Designing a minibinder against methylmalonyl-CoA mutase

The chemical problem at this site on methylmalonyl-CoA mutase is how to cover a mostly helical surface where hydrophobic and charged side chains lie close together. A binder has to shield leucine, alanine and methionine from water while accommodating the acids and bases around them. All structures and binding outcomes described here come from computational prediction, and none is measured.

Target sequence: MNAAVKPRILIGKPGLDGHDRGAKYVAQILRDAGFEVIYTGIRRSPEQIVDTAVQEDVAAIGLSLLSGAHLALFTRVLELLHDRGADDIVVFGGGTIPPKDIPRLKEMGVAEVFTPGTPARQIVAAIDDCLLHHSVM

Starting binder, 69 residues: QRLTVTTPKGKQLMKDFVRFAADLAIRKQRLVDVAESKEEKARIYSLVSDVFFKEFDKFKAELKEAEAQ

The predicted pose of the binder on its target:
Amino acid sequence: MNAAVKPRILIGKPGLDGHDRGAKYVAQILRDAGFEVIYTGIRRSPEQIVDTAVQEDVAAIGLSLLSGAHLALFTRVLELLHDRGADDIVVFGGGTIPPKDIPRLKEMGVAEVFTPGTPARQIVAAIDDCLLHHSVM
Amino acid sequence: QRLTVTTPKGKQLMKDFVRFAADLAIRKQRLVDVAESKEEKARIYSLVSDVFFKEFDKFKAELKEAEAQ
């Protein structure tokens, strides 16, 4: 990937969990790799996350996941993107997610899911790849 | 990878599924709030995931049919 400018990415931690260490970590990894990162903070609603993503013209939304709560949050975010005509925005997730759920989340439209053990370089490479393939489509 | 949702029926199916997912998350939280162990919480999460994806499979099949029209 030889793109001169890396795009803008929004990182959000929706739901009730006040723990945001993983989300801040991913945000820093992406900034270090040259992405412009907007971190919305904790406890943002799906509506707030999508509003910001559209207003800031981001290429991707990263959601920090709560076990069990992630299903409803991804579903709502994807619906809101459809409603706004913003289906071109890539959605990815991170956090502690049961391995059996990962392929099913991808069936729903989540481009990538990262776990706490995923190396930084792999996160960057996967996001670069998702954005390249999405834009070519 | 994204689901195709362009028809009025497809849009209604999506809204119904989103409502189902939100209701399921509320029920999950009530169960988790009274769970007495990490093991019980893990079992609740697994059951909720199974219920969610069973309904997702039904939604996806209905959506495919609605969007083919």
């Amino acid at each position: 990937m030889n793109a001169a400018v890396k795009p803008r990415i929004l990182i959000g931690k929706p739901g009730l969990d006040g723990h945001d260490r993983g989300a801040k970590y991913v945000a820093q990894i992406l900034r270090d790799a040259g992405f412009e990162v907007i971190y919305t903070g904790i406890r943002r609603s799906p509506e707030q996350i999508v509003d910001t993503a559209v207003q800031e013209d981001v290429a991707a939304i990263g959601l920090s996941l709560l076990s069990g709560a992630h299903l409803a949050l991804f579903t709502r975010v994807l619906e809101l993107l459809h409603d706004r005509g913003a289906d071109d925005i890539v959605v990815f997730g991170g956090g502690t997610i049961p391995p059996k759920d990962i392929p099913r989340l991808k069936e729903m439209g989540v481009a990538e899911v990262f776990t706490p053990g995923t190396p930084a370089r792999q996160i960057v490479a996967a996001i670069d790849d998702c954005l390249l393939h999405h834009s070519v489509m | 990878q994204r689901l195709t949702v362009t028809t009025p029926k497809g849009k209604q199916l999506m809204k119904d599924f989103v409502r189902f997912a939100a209701d399921l998350a509320i029920r999950k939280q009530r169960l988790v709030d009274v769970a007495e162990s990490k093991e019980e919480k893990a079992r609740i999460y697994s059951l909720v995931s199974d219920v969610f994806f069973k309904e997702f499979d039904k939604f996806k099949a209905e959506l495919k049919e609605a969007e083919a029209q």

The binder meets the target with two helices and an N-terminal loop. On helix 1, M14, F17, V18 and A21 lie along the target's A72, T75 and E79. On helix 2, F52, F53 and F56 cover the target's L71 and M108, while D50, D57 and K60 form salt bridges with its K100, R104 and E107. In the loop, R2 hydrogen-bonds to the target's backbone. Every edit is to the binder, and each variant is compared with the baseline, the best design up to that point.

In terms of predicted binding, A22V/A25K is a step backward from the baseline. Both helix 1 alanines originally graze the target's A72. K25 now rests against that residue, but V22 keeps no consistent contact. Valine suits helices less well than alanine, which may contribute, though the two edits cannot be judged separately. Both alanines stay.

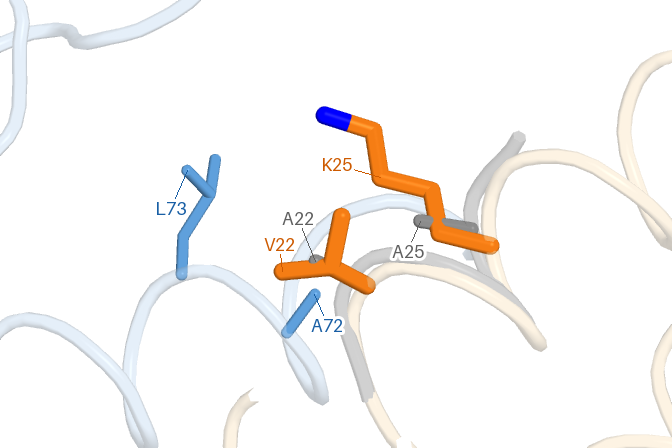
A22V/A25K near the target's A72 and L73, with old side chains in gray, new ones in orange and target residues in blue. Each close-up shows one of several predicted models, with close polar atoms joined by dashes; some don't hold up in repeat predictions, and the text doesn't count them.

For V18H/F52Y, computed affinity is greatly diminished. In the baseline, V18 on helix 1 lies against the target's E79, and F52 on helix 2 against its L71 and M108. The variant cannot be placed reliably on the target, so its contacts are unknown. Either a bulky imidazole or a hydroxyl pushed into a hydrophobic patch could be responsible. The pair is dropped.

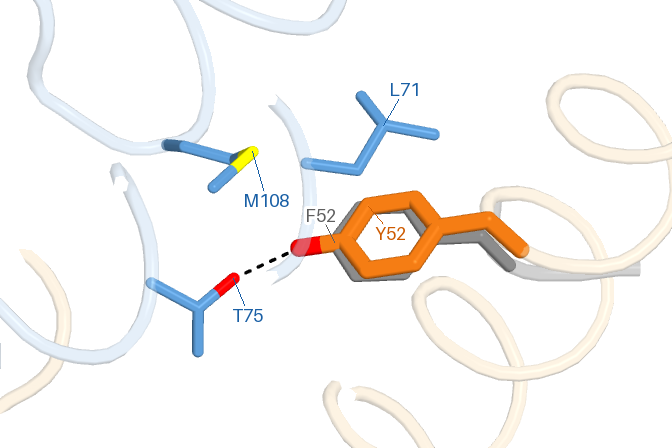
F52Y with the target's L71, T75 and M108.

The calculations indicate that V18I disfavors complex formation. Isoleucine adds just one carbon to the valine beside the target's E79, yet the binding arrangement becomes uncertain. This suggests that position 18 has little use for extra hydrophobic bulk, and valine remains.

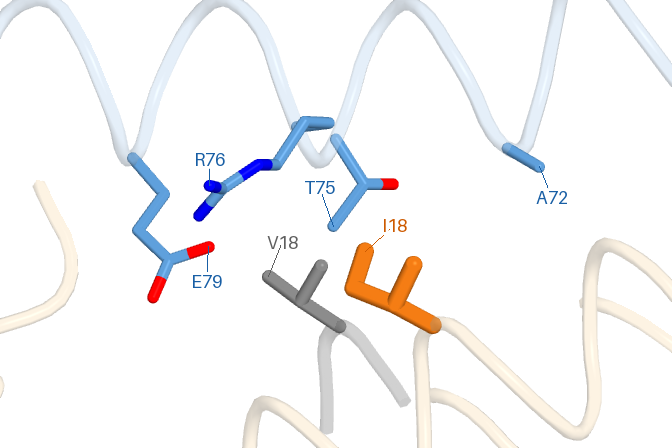
V18I with the target's A72, T75, R76 and E79.

Introduced into the binder, F53V severely compromises predicted affinity. The F53 ring on helix 2 spans the target's L71, D101, R104 and M108, and with valine no dependable model of the complex emerges. A short, branched side chain probably cannot fill that space, so phenylalanine is kept.

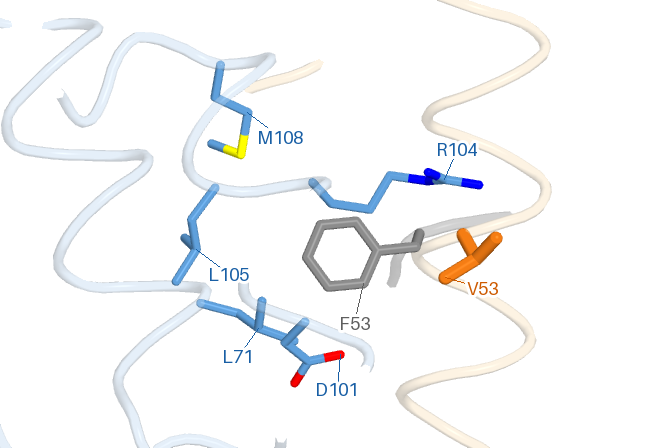
F53V with the target's L71, D101, R104, L105 and M108.

As modelled, F52W is a setback for binding. Tryptophan keeps the phenylalanine's contacts with the target's L71 and M108, reaches L105 and hydrogen-bonds to T75. Smaller gains appear at the binder's L3, K28 and F53 backbone, but the F53 side chain loses its contact with M108. The larger ring may be displacing its neighbor, which would show why added contacts need not mean a better fit. F52 stays.

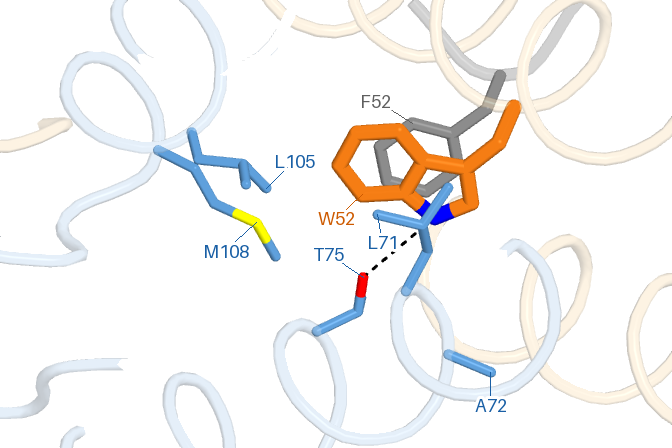
F52W with the target's L71, A72, T75, L105 and M108.

With F56H, predicted affinity is retained. F56 on helix 2 lies against the target's E107 and M108, whereas histidine touches only M108. A smaller, more polar ring seems adequate here, but it brings no clear gain and the baseline is unchanged.

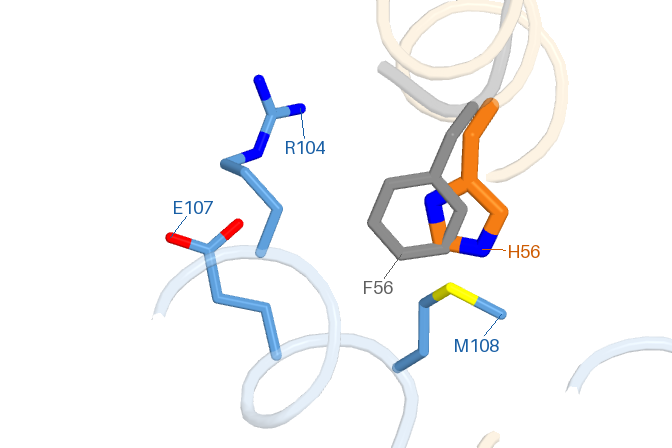
F56H with the target's R104, E107 and M108.

The calculations indicate that Q1I/F56R strongly disfavors complex formation. Q1, at the tip of the loop, only brushes the target's K106, E107 and G109, while F56 helps cover M108. The variant's position on the target is too uncertain to read contacts from. Replacing a ring with a flexible cation near the target's R104 is a plausible cause, although Q1I cannot be excluded. Neither edit is kept.

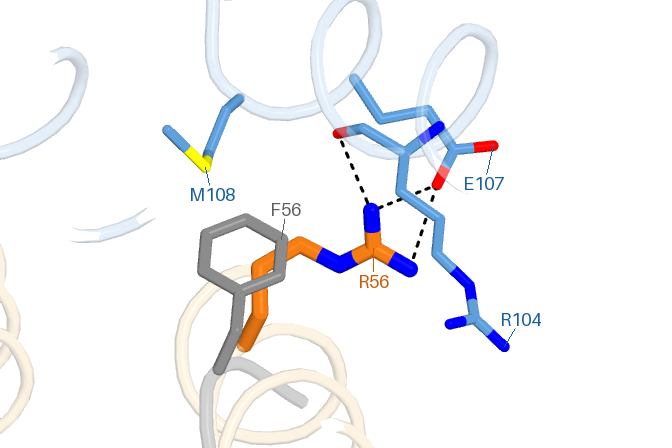
F56R with the target's R104, E107 and M108.

Introducing K15W gives a much weaker predicted affinity. K15 on helix 1 has only marginal contact with the target's E79, yet the tryptophan variant yields no trustworthy arrangement of the complex. So slight a contact does not explain so large a loss, though a bulky indole may be hard to accommodate there. Lysine remains.

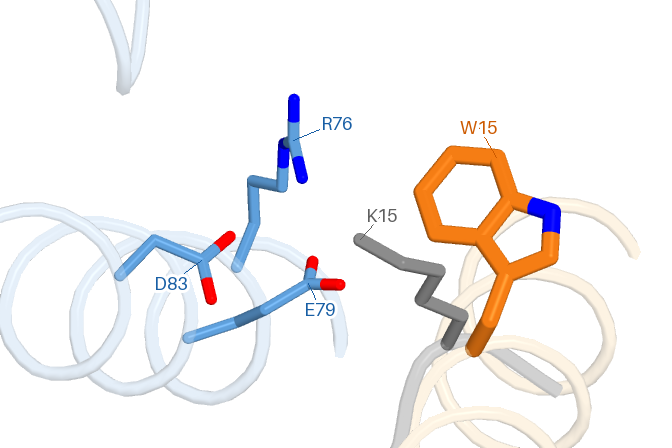
K15W with the target's R76, E79 and D83.

In terms of predicted binding, V18T/K60R is an improvement over the baseline. Where valine meets only the target's E79, T18 nestles against T75, R76 and E79. Threonine is about the size of valine but carries a hydroxyl, which should suit these polar neighbors. On helix 2, R60 keeps the lysine's salt bridge to the target's E107, although it also approaches the like-charged R104. The binder's M14 gains contact with the target's H82. The credit belongs to the pair, and both edits enter the baseline.

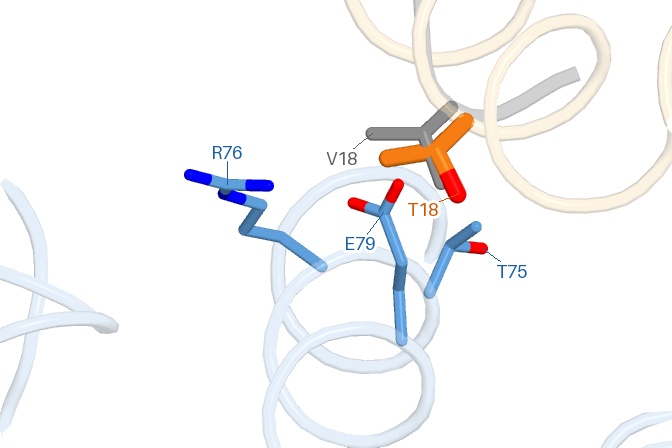
V18T with the target's T75, R76 and E79.

For Y45R, computed affinity holds about level. Y45 on helix 2 leans on the target's G68, and arginine finds no lasting partner. The binder's R2 also loses contact with the target's L78 and its hydrogen bond to the G109 backbone, and M14 leaves H82. These contacts appear dispensable, but with nothing gained the tyrosine stays.

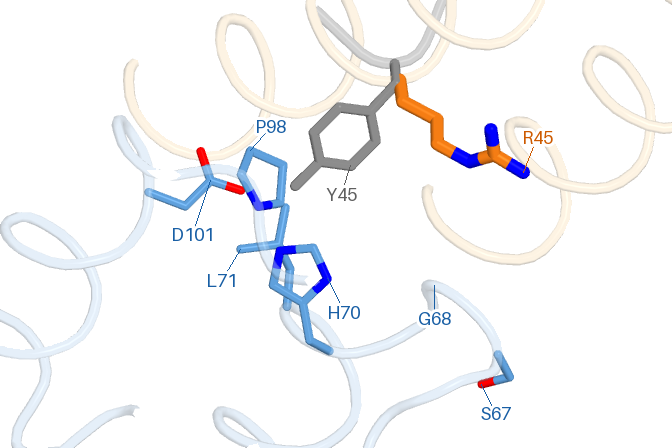
Y45R with the target's S67, G68, H70, L71, P98 and D101.

The calculations indicate that K15I/K28H is neutral toward complex formation. I15 skims the target's E79 much as lysine does. Farther along helix 1, H28 still touches the target's G68 but lacks the lysine's hydrogen bond to that backbone. In the loop, V5 gains a backbone hydrogen bond to the target's H82 while R2 leaves L78. A positive charge seems not to be essential at either edited position, and the baseline stands.

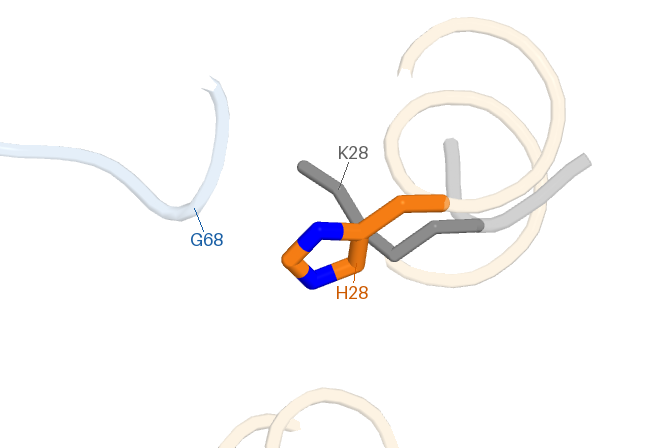
K28H with the target's G68.

Introduced together, L3T/K15N sharply lowers predicted affinity. L3 lightly touches the target's H82, E107 and M108, whereas T3 holds no steady contact. N15 remains marginal to E79. Although V5 gains a backbone hydrogen bond to H82, the binder's R2 loses its hydrogen bonds to the backbone of the target's D87, I89 and G109. Leucine may help position the loop for R2, but a contribution from K15N is also possible. The pair is discarded.

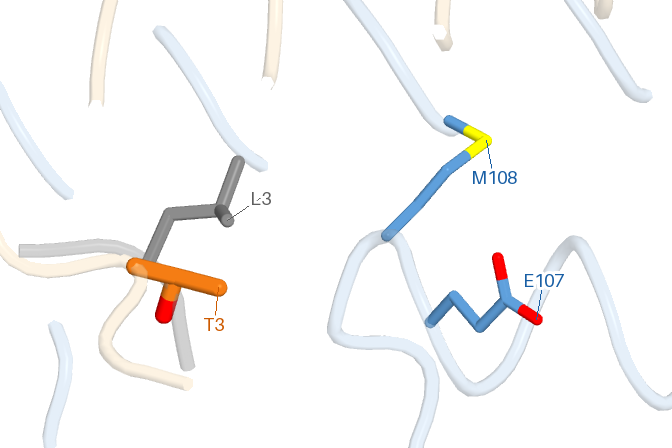
L3T with the target's E107 and M108.

As modelled, V5Y is a step forward for binding. Valine in this loop position simply rests on the target's H82. Y5 keeps that contact, hydrogen-bonds to H82, including through the backbone, and reaches D83 with another hydrogen bond, while the binder's M14 gives up H82. Tyrosine probably fits because it offers both a flat ring for the histidine and a distant hydroxyl for the aspartate. V5Y joins the baseline.

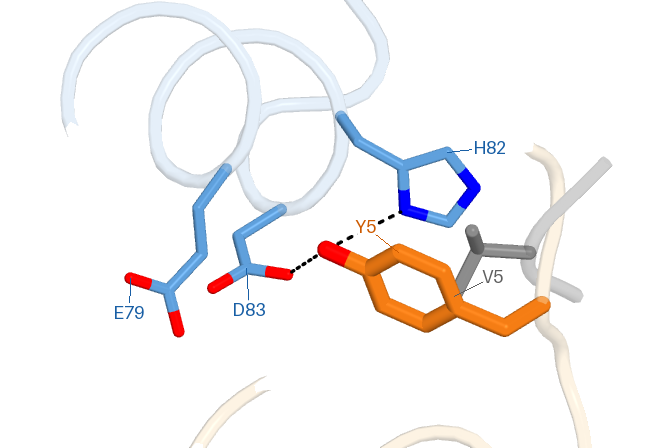
V5Y with the target's E79, H82 and D83.

With Y5N, computed affinity falls far below the baseline. Asparagine hardly reaches the target's H82, and the hydrogen bonds to H82 and D83 disappear. Polarity without the tyrosine's length and ring surface appears insufficient, so Y5 is retained.

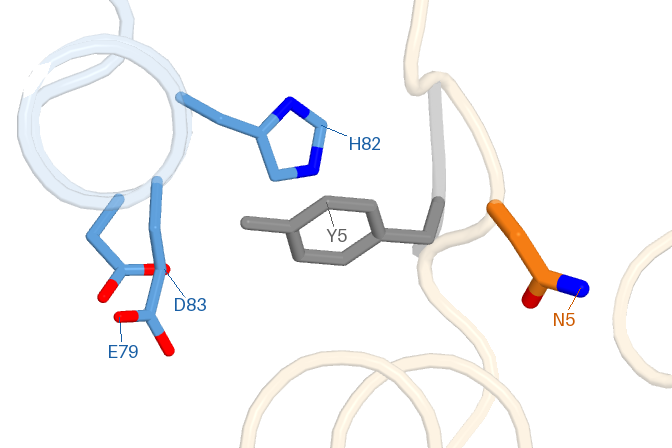
Y5N with the target's E79, H82 and D83.

The calculations indicate that S46T makes little difference to complex formation. S46 on helix 2 hydrogen-bonds to the target's K100, whereas threonine only just touches it. The binder's S49 picks up a hydrogen bond to K100, perhaps compensating, and K28 loses its bond to the target's G68 backbone. Serine stays.

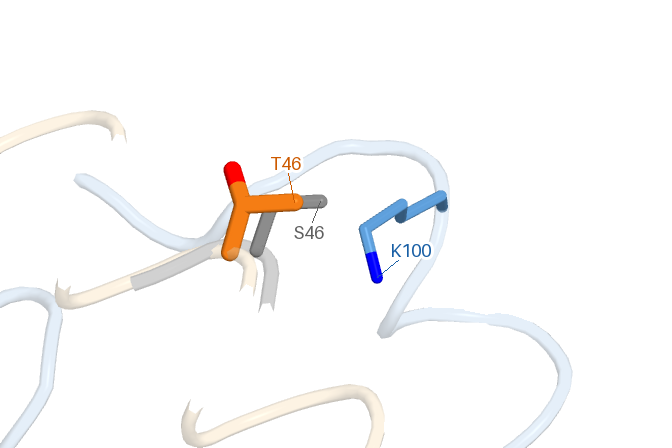
S46T with the target's K100.

Introduced into the binder, K15D compromises predicted affinity. Aspartate puts a negative charge close to the target's E79, where lysine offered a weak but complementary neighbor. The binder's K11 forms new salt bridges with E79 and D83 and T4 meets H82, while K28 loses its hydrogen bond to G68. Repulsion is a likely cost, and more likely than loss of the positive charge, since isoleucine is tolerated here alongside K28H. K15 is kept.

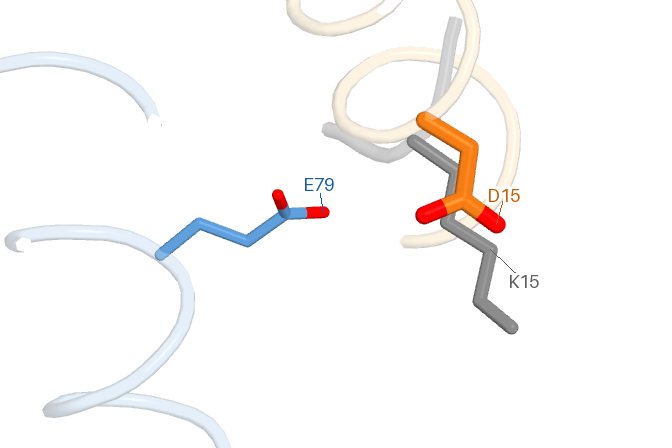
K15D with the target's E79.

In terms of predicted binding, Y5T is a large step backward. Threonine manages a hydrogen bond to the target's H82 but gives up the close fit against it, the backbone hydrogen bond and the link to D83. As with asparagine, a small polar side chain seems unable to replace the ring and its reach. The baseline keeps tyrosine.

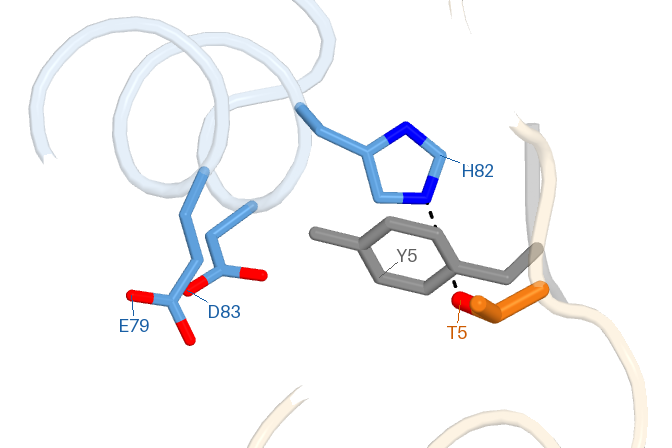
Y5T with the target's E79, H82 and D83.

For Q1E/L3I, computed affinity is essentially unchanged. Like glutamine, E1 sits loosely beside the target's K106 through G109, and I3 repeats leucine's glancing contacts with H82 and M108. The binder's T4 gains contact with H82, while K28 loses its hydrogen bond to G68. Both edits roughly preserve size, and position 3 remains hydrophobic, which may be why they are tolerated. They are not carried forward.

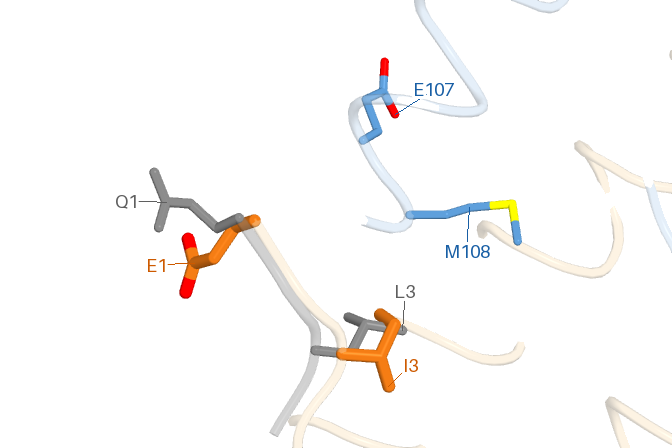
Q1E/L3I with the target's E107 and M108.

The calculations indicate that A22F favors complex formation. Alanine on helix 1 scarcely reaches the target's A72, while phenylalanine lies against A72, L73 and R76. The ring probably covers exposed hydrophobic surface, including the aliphatic part of the arginine, which the shorter valine of A22V/A25K does not reach. A22F enters the baseline.

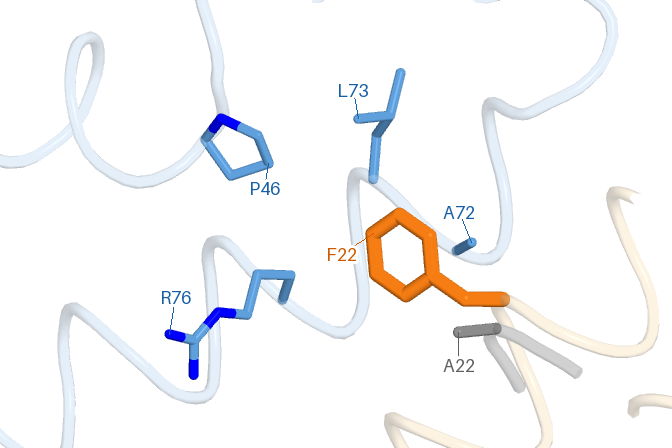
A22F with the target's P46, A72, L73 and R76.

The best design overall carries V5Y/V18T/A22F/K60R. It is predicted to bind far better than the starting binder, and its interface is modelled with confidence.

Final binder: QRLTYTTPKGKQLMKDFTRFAFDLAIRKQRLVDVAESKEEKARIYSLVSDVFFKEFDKFRAELKEAEAQ

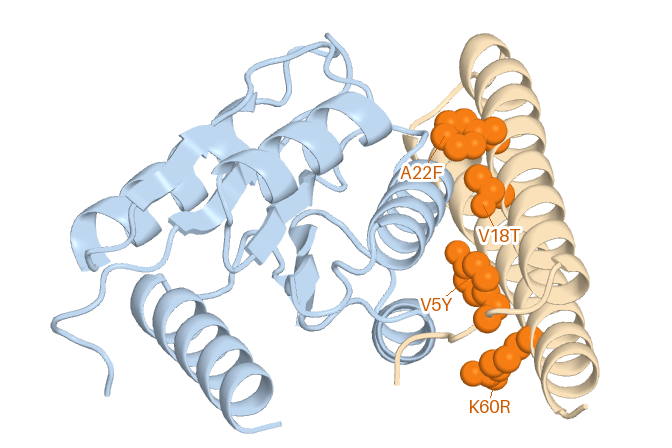
The final complex, with the target in pale blue, the binder in pale orange and side chains that differ from the start as orange spheres.

The predictions favor a binder that covers the target's L71 and M108 with aromatic rings from helix 2. That means phenylalanine at binder positions 52 and 53, and phenylalanine or histidine at 56. Around this patch, the binder's D50, D57 and R60 pair with the target's K100, R104 and E107, though none of these pairings is tested alone. On helix 1, the favored residues are phenylalanine at 22, over the target's A72, L73 and R76, and a compact residue at 18. The best design has threonine there, introduced together with R60 and hydrogen-bonded to the target's E79 in the final model. In the loop, the predictions favor tyrosine at 5 for the target's H82 and D83, with R2 holding the backbone of D87 and I89 and probably a hydrophobic residue at 3.

The same predictions argue against shrinking binder position 53 to valine, enlarging 52 to tryptophan, adding bulk at 18, replacing Y5 with a small polar residue, or placing tryptophan or an acid at 15. Positions 28, 45 and 46 appear more forgiving, but the edits tried there bring no predicted gain.